Student: The target is TodF, a 2-hydroxy-6-oxohepta-2,4-dienoate hydrolase from Archaeoglobaceae, and the design is a 76-residue minibinder.

Target: MHFDKKIGRVFARIYVERALIVCHGLPYEPGSVVEKSYIDLAGFFSKRGFPTLIFDFSGTGLSDGHFSLKAWVEDLLRIAENFEEVSILGYSMGGAVAVRAAAELRNLRKMVVVSSPCCLDMFTEQVLKLVYENARMKNTLKGIGSFESFKNLFLKEFTEIEPKNWIGDVGAEKLIVHGRLDEIVPFENGLTLYNLAREPKAFVEVEKGDHFLRQDNRVVELIAEWLDGKIKEKIIRI

Starting binder: KKKKKKKKKEMKEKIERLLAIINSLLKKFYDNDDDDDDDKIKFYQVAIEIIEKALEGNFDEEELRQIIQFILYFLM

Backbone model:
């Protein structure tokens, strides 16, 4: 497990055996999470002793390809196989992708899913239309074509990865985090994932949390403590 | 029952304020006459259509909350 980099004129190689892999959700703003919003998060976990990998899924940011949730699962599986051991932190759709990959991974130690959908039913035509038109307006999803093409692919591929059908196959330790005031992905999605998950599992209810818990320092600190084995409670309310 | 009625009134007022914001943004883009704004204009038109359906009572409360939050998030 190594990565090569030019640092100015110097060619260098770094060896990494373990990683915390952070999975982003559907990008609602242009640009790369690697260059922008996830840098501080990666810095936070790295300073806490978690070598941290942030990346753009296929069809987003600085990565190639067309948007496809099937491709997102494949991306995560390929990244994870480069390490002897991984933990995964997934936000929103990135958590749904993480659940599907986690059902297949053999080197997964811990998985955290935050504000993540459980189920197909929230992806109504109106929600998908708004997602589609925002992606066209801001150029956030590559190669999506017409709305009908986008909708048909999205519904087909999300049905195949639907977390309610896969979370029960995840043997790794799981933390499910959800805000009670999340109106993008309703709180009941987090409860459904927790209830369908097998042990070992824990749940964090964020009393006044919305969808954007990545920006909540209390939540990020709690996740780090849980990853470090410092939290033993199965149900936590903050 | 009074709690539910108060919630419905607050939601309608939130929708009406959101519609006003979107119409204001549309006027700004039309005044600028920027070709790169065509996809933004399309998004705002779609959002207006969905909001108008909501004002006609075409969605349940949970779907309506999700629609409002997606629109608010994408406008920011």
């Amino acid at each position: 497990m190594h990565f090569d980099k030019k640092i100015g004129r110097v060619f260098a190689r770094i060896y990494v055996e373990r990683a915390l892999i952070v999975c982003h959700g559907l990008p609602y703003e242009p640009g790369s999470v690697v260059e922008k919003s996830y840098i501080d998060l990666a810095g936070f976990f790295s300073k806490r002793g978690f070598p941290t990998l942030i990346f753009d899924f296929s069809g987003t940011g600085l990565s190639d390809g067309h948007f496809s949730l099937k491709a997102w699962v494949e991306d995560l599986l390929r990244i994870a196989e480069n390490f002897e051991e991984v933990s995964i932190l997934g936000y929103s759709m990135g958590g749904a992708v993480a659940v599907r990959a986690a059902a297949e991974l053999r080197n997964l130690r811990k998985m955290v899913v935050v504000s993540s959908p459980c189920c197909l039913d929230m992806f109504t035509e109106q929600v998908l239309k708004l997602v589609y038109e925002n992606a066209r307006m801001k150029n956030t999803l590559k190669g999506i074509g017409s709305f009908e093409s986008f909708k048909n692919l999205f519904l087909k591929e999300f049905t195949e990865i639907e977390p309610k059908n896969w979370i029960g196959d995840v043997g790794a330790e799981k933390l499910i985090v959800h805000g009670r005031l999340d109106e993008i992905v309703p709180f009941e999605n987090g409860l459904t994932l927790y209830n369908l998950a097998r042990e070992p599992k824990a749940f964090v209810e964020v009393e006044k949390g919305d969808h954007f818990l990545r920006q909540d320092n209390r939540v990020v600190e709690l996740i780090a403590e849980w990853l470090d084995g410092k939290i033993k409670e199965k149900i936590i309310r903050i | 029952k009074k709690k539910k009625k108060k919630k419905k009134k607050e939601m309608k007022e939130k929708i009406e304020r959101l519609l006003a914001i979107i119409n204001s943004l549309l006027k700004k883009f039309y005044d600028n006459d920027d070709d790169d704004d065509d996809d933004k204009i399309k998004f705002y038109q779609v959002a207006i259509e969905i909001i108008e359906k909501a004002l006609e009572g075409n969605f349940d409360e949970e779907e309506l909350r999700q629609i409002i939050q997606f629109i608010l998030y994408f406008l920011m």

What is the site like?

Tutor: It centres on a helical stretch of the target from Q126 to K138, mixing hydrophobic and polar side chains, with loop residues such as Y28, T124, E183, I184 and F212 nearby. The binder meets it with its second and third helices. Nothing here has been made or measured, so every structure and binding effect is a prediction. Each variant mutates the reference, meaning the best binder so far.

Student: In the binder, F43 rests against the target's L130, E133, N134 and M137, while K53 and Q66 only graze the target. Do F43→V, K53→N and Q66→S together reduce binding?

Tutor: Yes, predicted binding falls sharply, and no reliable complex emerges. Valine may cover too little of the target helix, but the three mutations cannot be separated.

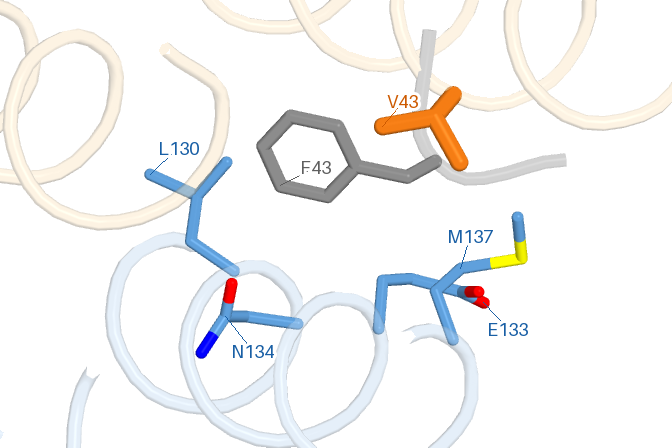
F43→V beside the target's L130, E133, N134 and M137, with the old side chain gray, the new one orange and target residues blue. Only one of the repeated predictions is pictured each time, with dashes for its possible hydrogen bonds; the text counts only contacts that most of the models share.

Student: R65 forms a salt bridge with the target's E183, I71 touches L130, and F74 lies against Y28, L130, V131 and N134. Which direction does binding move with R65→Y, I71→A and F74→D?

Tutor: Steeply downward in the prediction, with the binder's placement uncertain. Losing a salt bridge, shrinking a hydrophobic side chain and putting a charge on a greasy patch could each contribute.

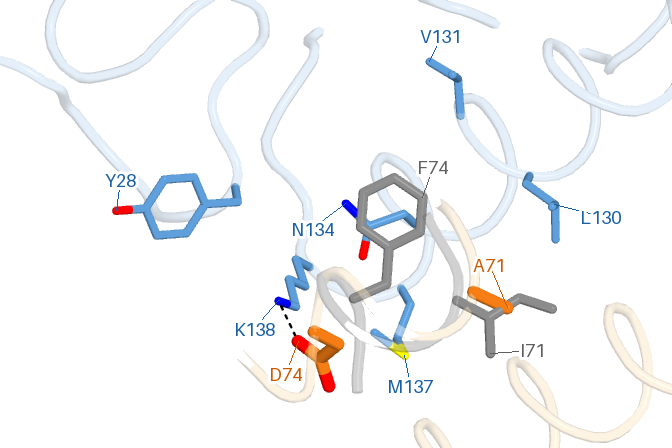
F74→D and I71→A with the target's Y28, L130, V131, N134, M137 and K138.

Student: K42 leans on the target's E133, F43 on the stretch from L130 to M137, and Y73 on Y28 and F212. What change in binding comes with K42→Q, F43→N and Y73→H?

Tutor: Predicted binding deteriorates greatly, leaving no trustworthy pose. Both aromatic residues become smaller and more polar, which plausibly weakens their packing.

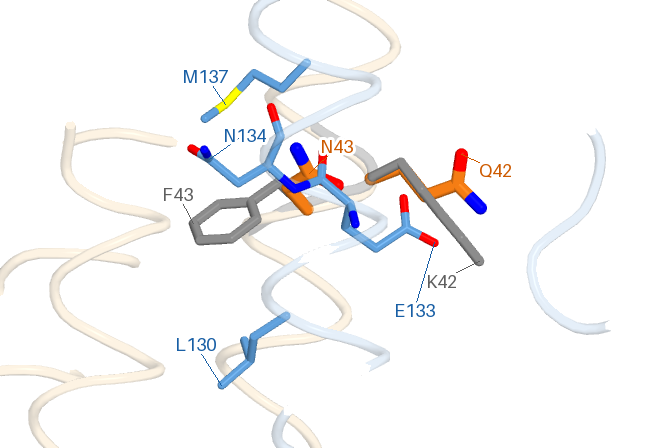
F43→N and K42→Q, overlaid on the reference's pose, with the target's L130, E133, N134 and M137.

Student: R65 pairs with the target's E183, Q66 skims the area around I184, and M76 brushes E29. Do R65→D, Q66→K and M76→H render the binder less effective?

Tutor: Yes, it is predicted to be less effective, and its position is unresolved. Aspartate could repel E183 where arginine attracts it, though that mutation is not tried alone.

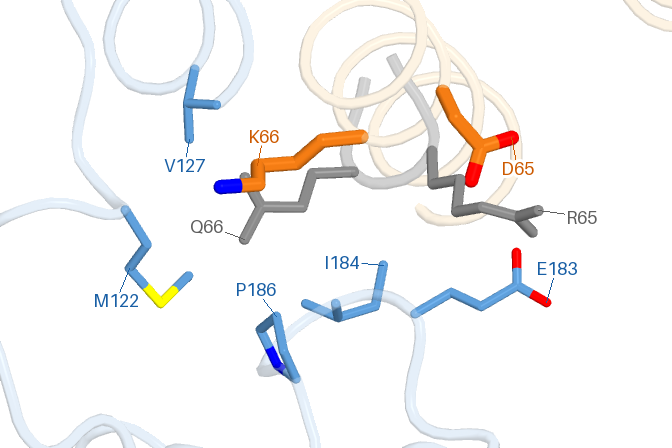
Q66→K and R65→D near the target's M122, V127, E183, I184 and P186.

Student: E63 hydrogen-bonds to the target's T124, I67 grazes Q126 and L130, and F74 sits on the patch around V131. Do E63→N, I67→N and F74→M reduce binding?

Tutor: Yes, computed binding drops, with no dependable complex to inspect. Methionine is hydrophobic but may fit less well than a flat ring, and either asparagine could also be responsible.

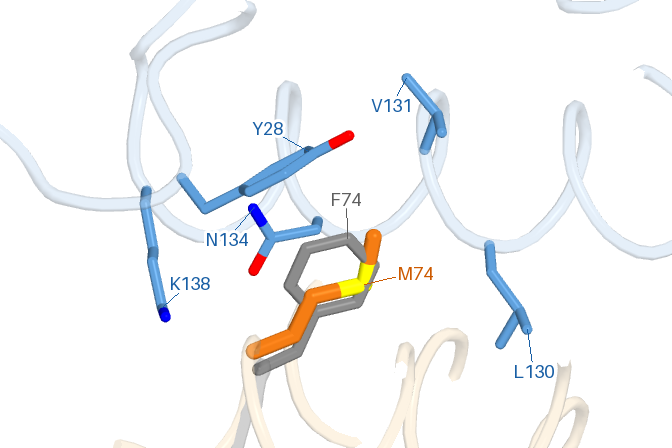
F74→M with the target's Y28, L130, V131, N134 and K138.

Student: I71 touches the target's L130. Which way does binding move with I71→V?

Tutor: Nowhere; the prediction stays about flat. Valine still reaches L130, and the binder's I50 gains contact with K129. The missing methyl group seems dispensable, but the reference keeps isoleucine.

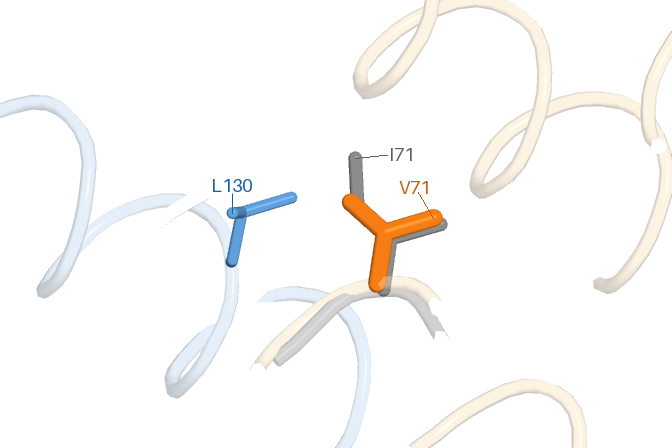
I71→V next to the target's L130.

Student: F59, in a binder loop, rests on the target's Q126, and F70 on V127, V131 and I184. What happens to binding with F59→L and F70→H?

Tutor: It deteriorates in the prediction, and the pose becomes unreliable. Polar histidine probably suits those hydrophobic neighbours poorly, although losing the ring at 59 may matter too.

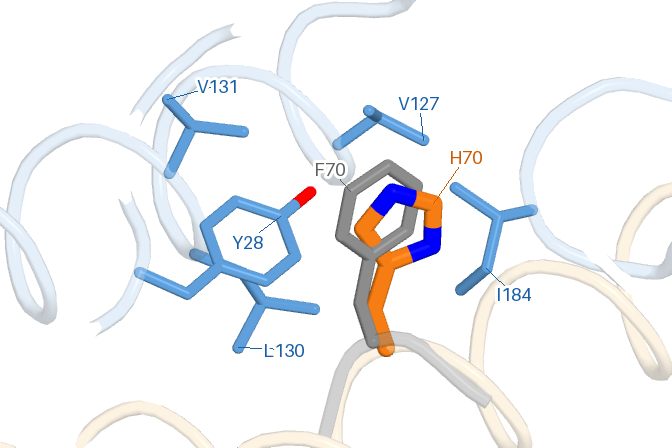
F70→H among the target's Y28, V127, L130, V131 and I184.

Student: I67 makes only glancing contact with the target's Q126 and L130. Does I67→Y make the binder less effective?

Tutor: No, it is predicted to be more effective, and this becomes the reference. Tyrosine packs against Q126 and V127 and hydrogen-bonds to T124, so it seems to fill underused space while adding a polar anchor. That apparently outweighs the binder's K42 slipping off E133 and F70 off V131.

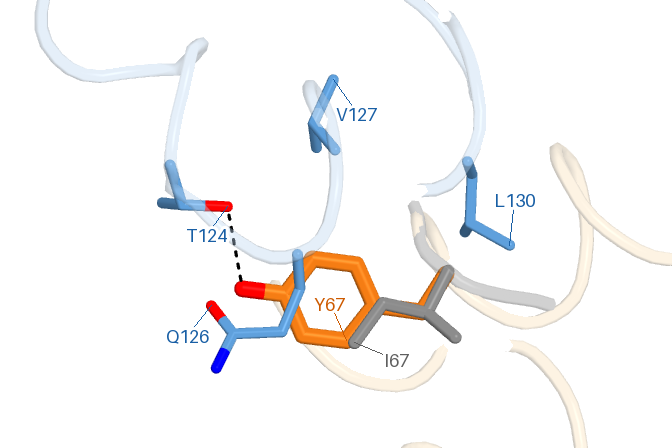
I67→Y with the target's T124, Q126, V127 and L130.

Student: K7, in the first helix, has no lasting target contact, and F70 now touches V127 and I184. Do K7→E and F70→L reduce binding?

Tutor: No, they increase predicted binding, and both are carried forward. Leucine keeps those contacts and adds L130, perhaps fitting this hydrophobic patch better than a rigid ring. E7 stays out of the interface, but an indirect contribution remains possible.

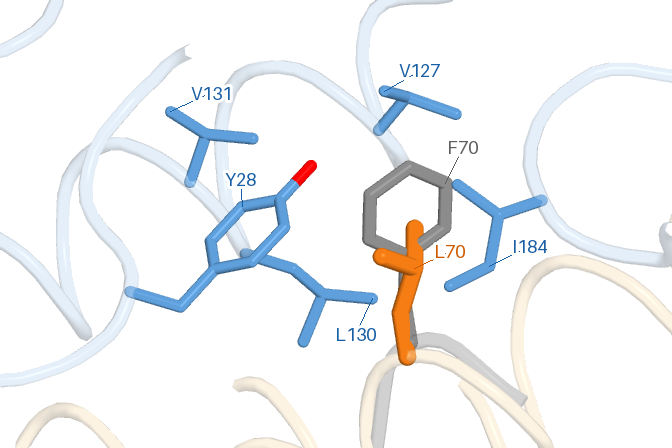
F70→L among the target's Y28, V127, L130, V131 and I184.

Student: V46 nestles against the target's K129 and E133. In which direction does V46→Q take binding?

Tutor: Far downward, by prediction, with no convincing pose. This mutation comes alone, so the loss belongs to it. Although both neighbours are charged, valine probably packs on their hydrocarbon stems, where a longer, polar glutamine may not fit.

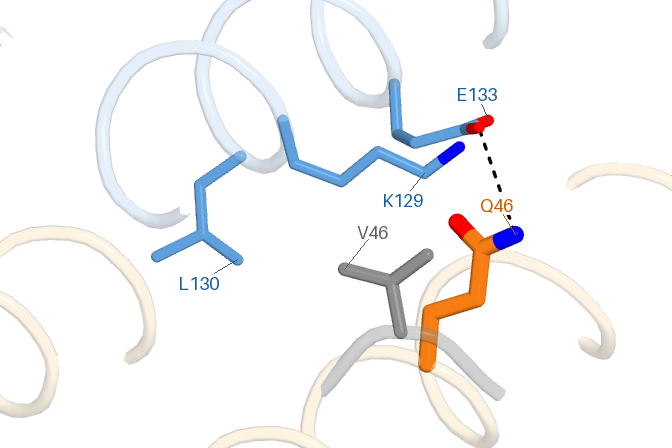
V46→Q beside the target's K129, L130 and E133.

Student: I21 is away from the interface, K42 is back against the target's E133 in this reference, and Y73 touches Y28 and F212. How does binding change with I21→E, K42→S and Y73→M?

Tutor: Predicted binding improves, and all three enter the reference. S42 hydrogen-bonds to E133, M73 keeps both aromatic partners, and E21 makes no steady contact. The binder's F43 loses touch with N134. The new hydrogen bond or methionine's flexibility could help, but neither is isolated.

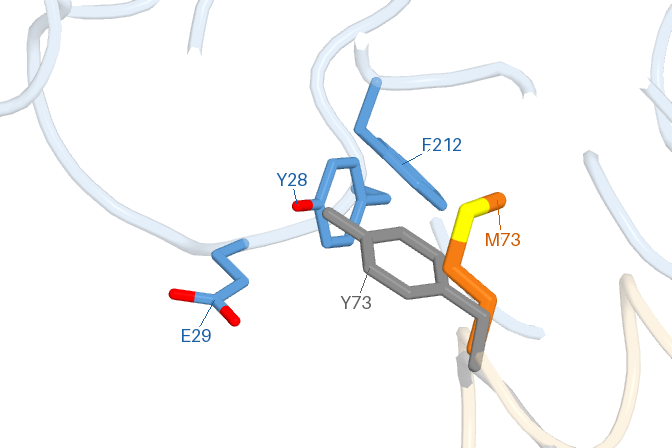
Y73→M with the target's Y28, E29 and F212.

Student: Y67 hydrogen-bonds to the target's T124, L70 lies on V127, L130 and I184, and F74 on the patch around V131. Do Y67→F, L70→Q and F74→H leave the binder less effective?

Tutor: Yes, much less effective in the prediction, with no credible placement. Phenylalanine lacks tyrosine's hydroxyl, and the other mutations bring polar groups onto hydrophobic surface. Any of these could hurt.

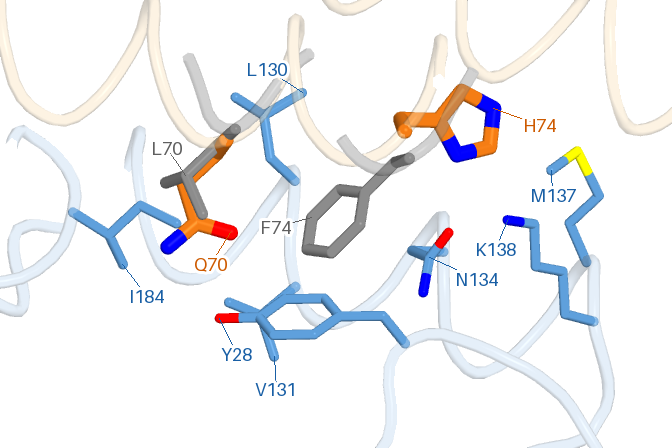
F74→H and L70→Q with the target's Y28, L130, V131, N134, M137, K138 and I184.

Student: I15 has no steady target contact. D39 touches the target's M137 and forms a salt bridge with R136, while Q69 lies against E183 and I184. Do I15→A, D39→Y and Q69→L reduce binding?

Tutor: No, predicted binding holds, and the reference is unchanged. Y39 trades the salt bridge for a hydrogen bond to R136 and still touches M137. L69 keeps the same partners, while the binder's Q66 loses contact with V127. Positions 39 and 69 look tolerant, unless opposing effects cancel.

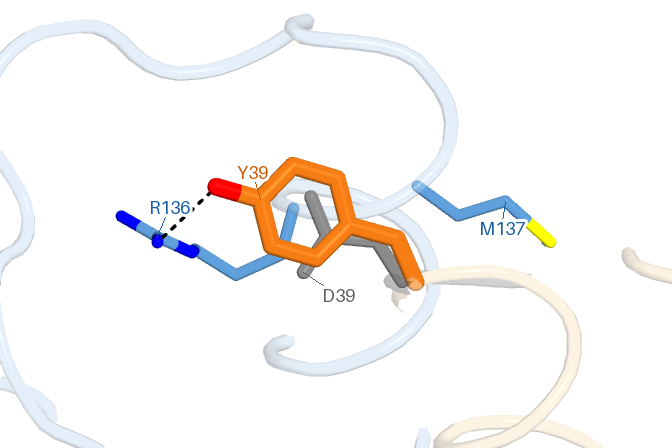
D39→Y beside the target's R136 and M137.

Student: D37, in a loop, makes no steady contact, and F43 rests on the target's E133 and M137. Where does binding go with D37→E and F43→V?

Tutor: Sharply downward in the prediction. V43 still touches both residues, and E37 stays clear of the target. The binder's D39 loses M137, while S42, V46 and M73 gain contacts, so the contacts alone don't explain the drop. Since every variant replacing F43 fares badly, its bulk probably matters, though it never changes alone.

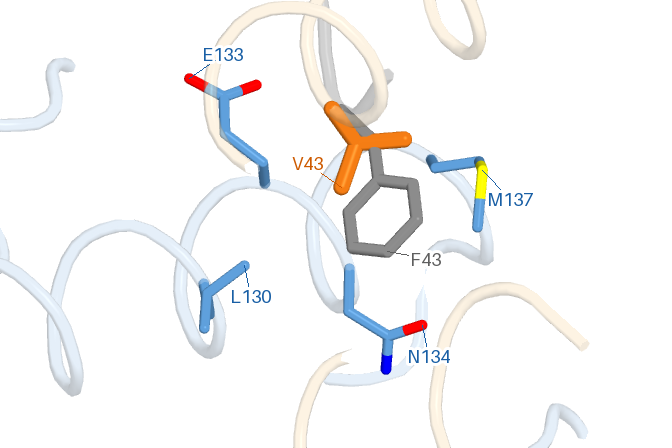
F43→V with the target's L130, E133, N134 and M137.

Student: L64 has no lasting target contact, and M76 just brushes the target's K138. What is the effect of L64→T and M76→Q on binding?

Tutor: Predicted binding improves, and both join the reference. T64 remains out of contact, and Q76 only grazes E29 and K138. Polar side chains may suit these peripheral positions, but the contacts offer no clear explanation.

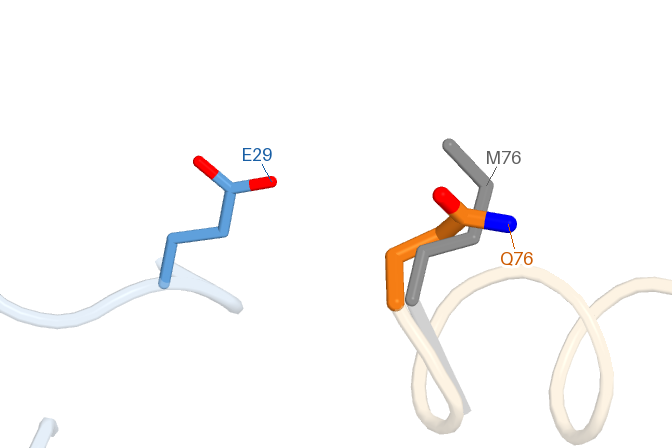
M76→Q near the target's E29.

Student: Q66 now packs against the target's I184 and hydrogen-bonds to its backbone. Does Q66→T make the binder less effective?

Tutor: No, it is predicted to be about equally effective. Threonine bonds to the backbone of E183 instead, which may compensate for the lost contacts. The reference keeps Q66.

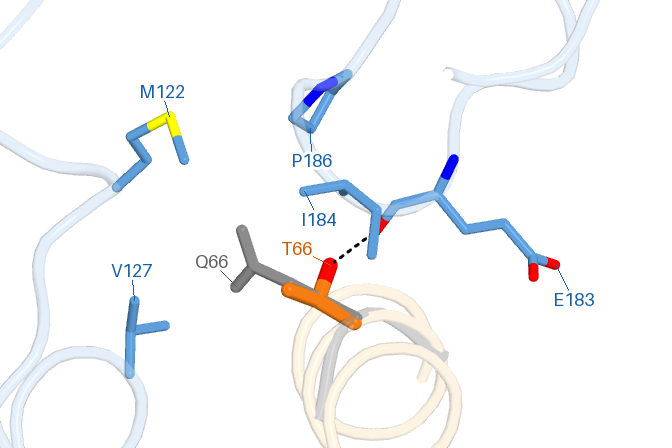
Q66→T with the target's M122, V127, E183, I184 and P186.

Student: Y67 now hydrogen-bonds to the target's T124 and Q126 and packs against Q126 and V127. Does Y67→Q reduce binding?

Tutor: Yes, it reduces predicted binding greatly. Glutamine touches L130 but makes neither hydrogen bond. The binder's I50 and F59 also lose Q126, and D39 loses M137, though F43 regains N134. Tyrosine's ring and reach seem to hold this part of the interface together.

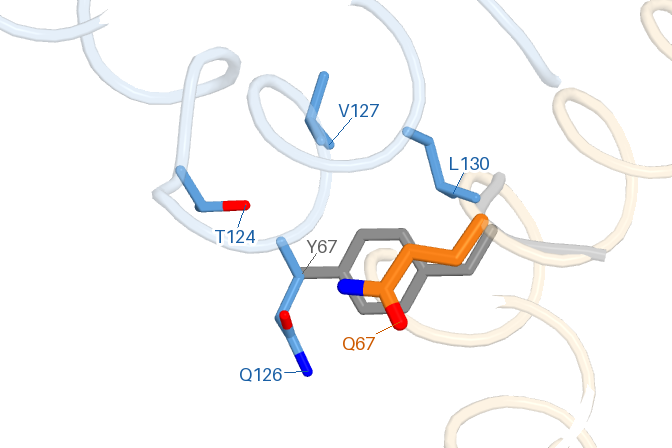
Y67→Q beside the target's T124, Q126, V127 and L130.

Student: Q66 bonds to the backbone of the target's I184, and Y67 to T124 and Q126. Which direction does binding move with Q66→E and Y67→D?

Tutor: A long way downward in the prediction, with the pose in doubt. Aspartate cannot replace tyrosine's packing, and glutamate brings a negative charge near the target's E183, so both may contribute.

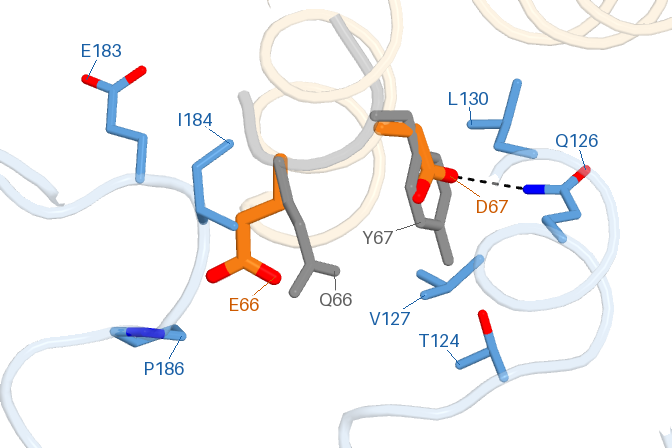
Y67→D and Q66→E with the target's T124, Q126, V127, L130, E183, I184 and P186.

Student: Which design is best overall?

Tutor: The one carrying K7→E, I21→E, K42→S, L64→T, I67→Y, F70→L, Y73→M and M76→Q. It is predicted to bind far better than the start, with a confidently modelled interface.

Final binder: KKKKKKEKKEMKEKIERLLAEINSLLKKFYDNDDDDDDDKISFYQVAIEIIEKALEGNFDEEETRQYIQLILMFLQ

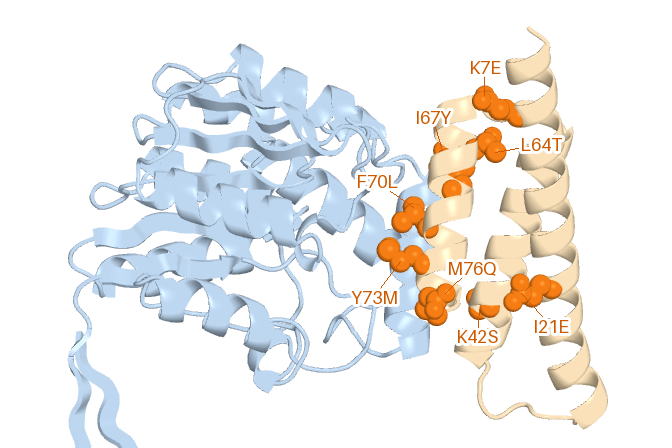
The whole final complex, with the target pale blue, the binder pale orange and side chains that differ from the start as orange spheres.

Student: So what does this target want from a binder?

Tutor: The predictions favor a hydrophobic centre with well-placed polar contacts around it. Single mutations give the clearest lessons: tyrosine at binder position 67, reaching the target's T124, Q126 and V127, and compact valine at 46, against K129 and E133.

Combined mutations point, less certainly, to phenylalanine at 43 against M137, leucine at 70 against V127, L130 and I184, and phenylalanine at 74 against Y28, L130 and V131. Methionine at 73 suits Y28 and F212. Around these, the best design pairs S42 with the target's E133 and R65 with E183, while positions 39, 66, 69 and 71 accept some substitution.

The predictions disfavor glutamine at 46 or 67 and, more tentatively, shrinking F43, putting polar side chains at 70 or 74, and placing acidic ones at 65 or 66, near the target's E183.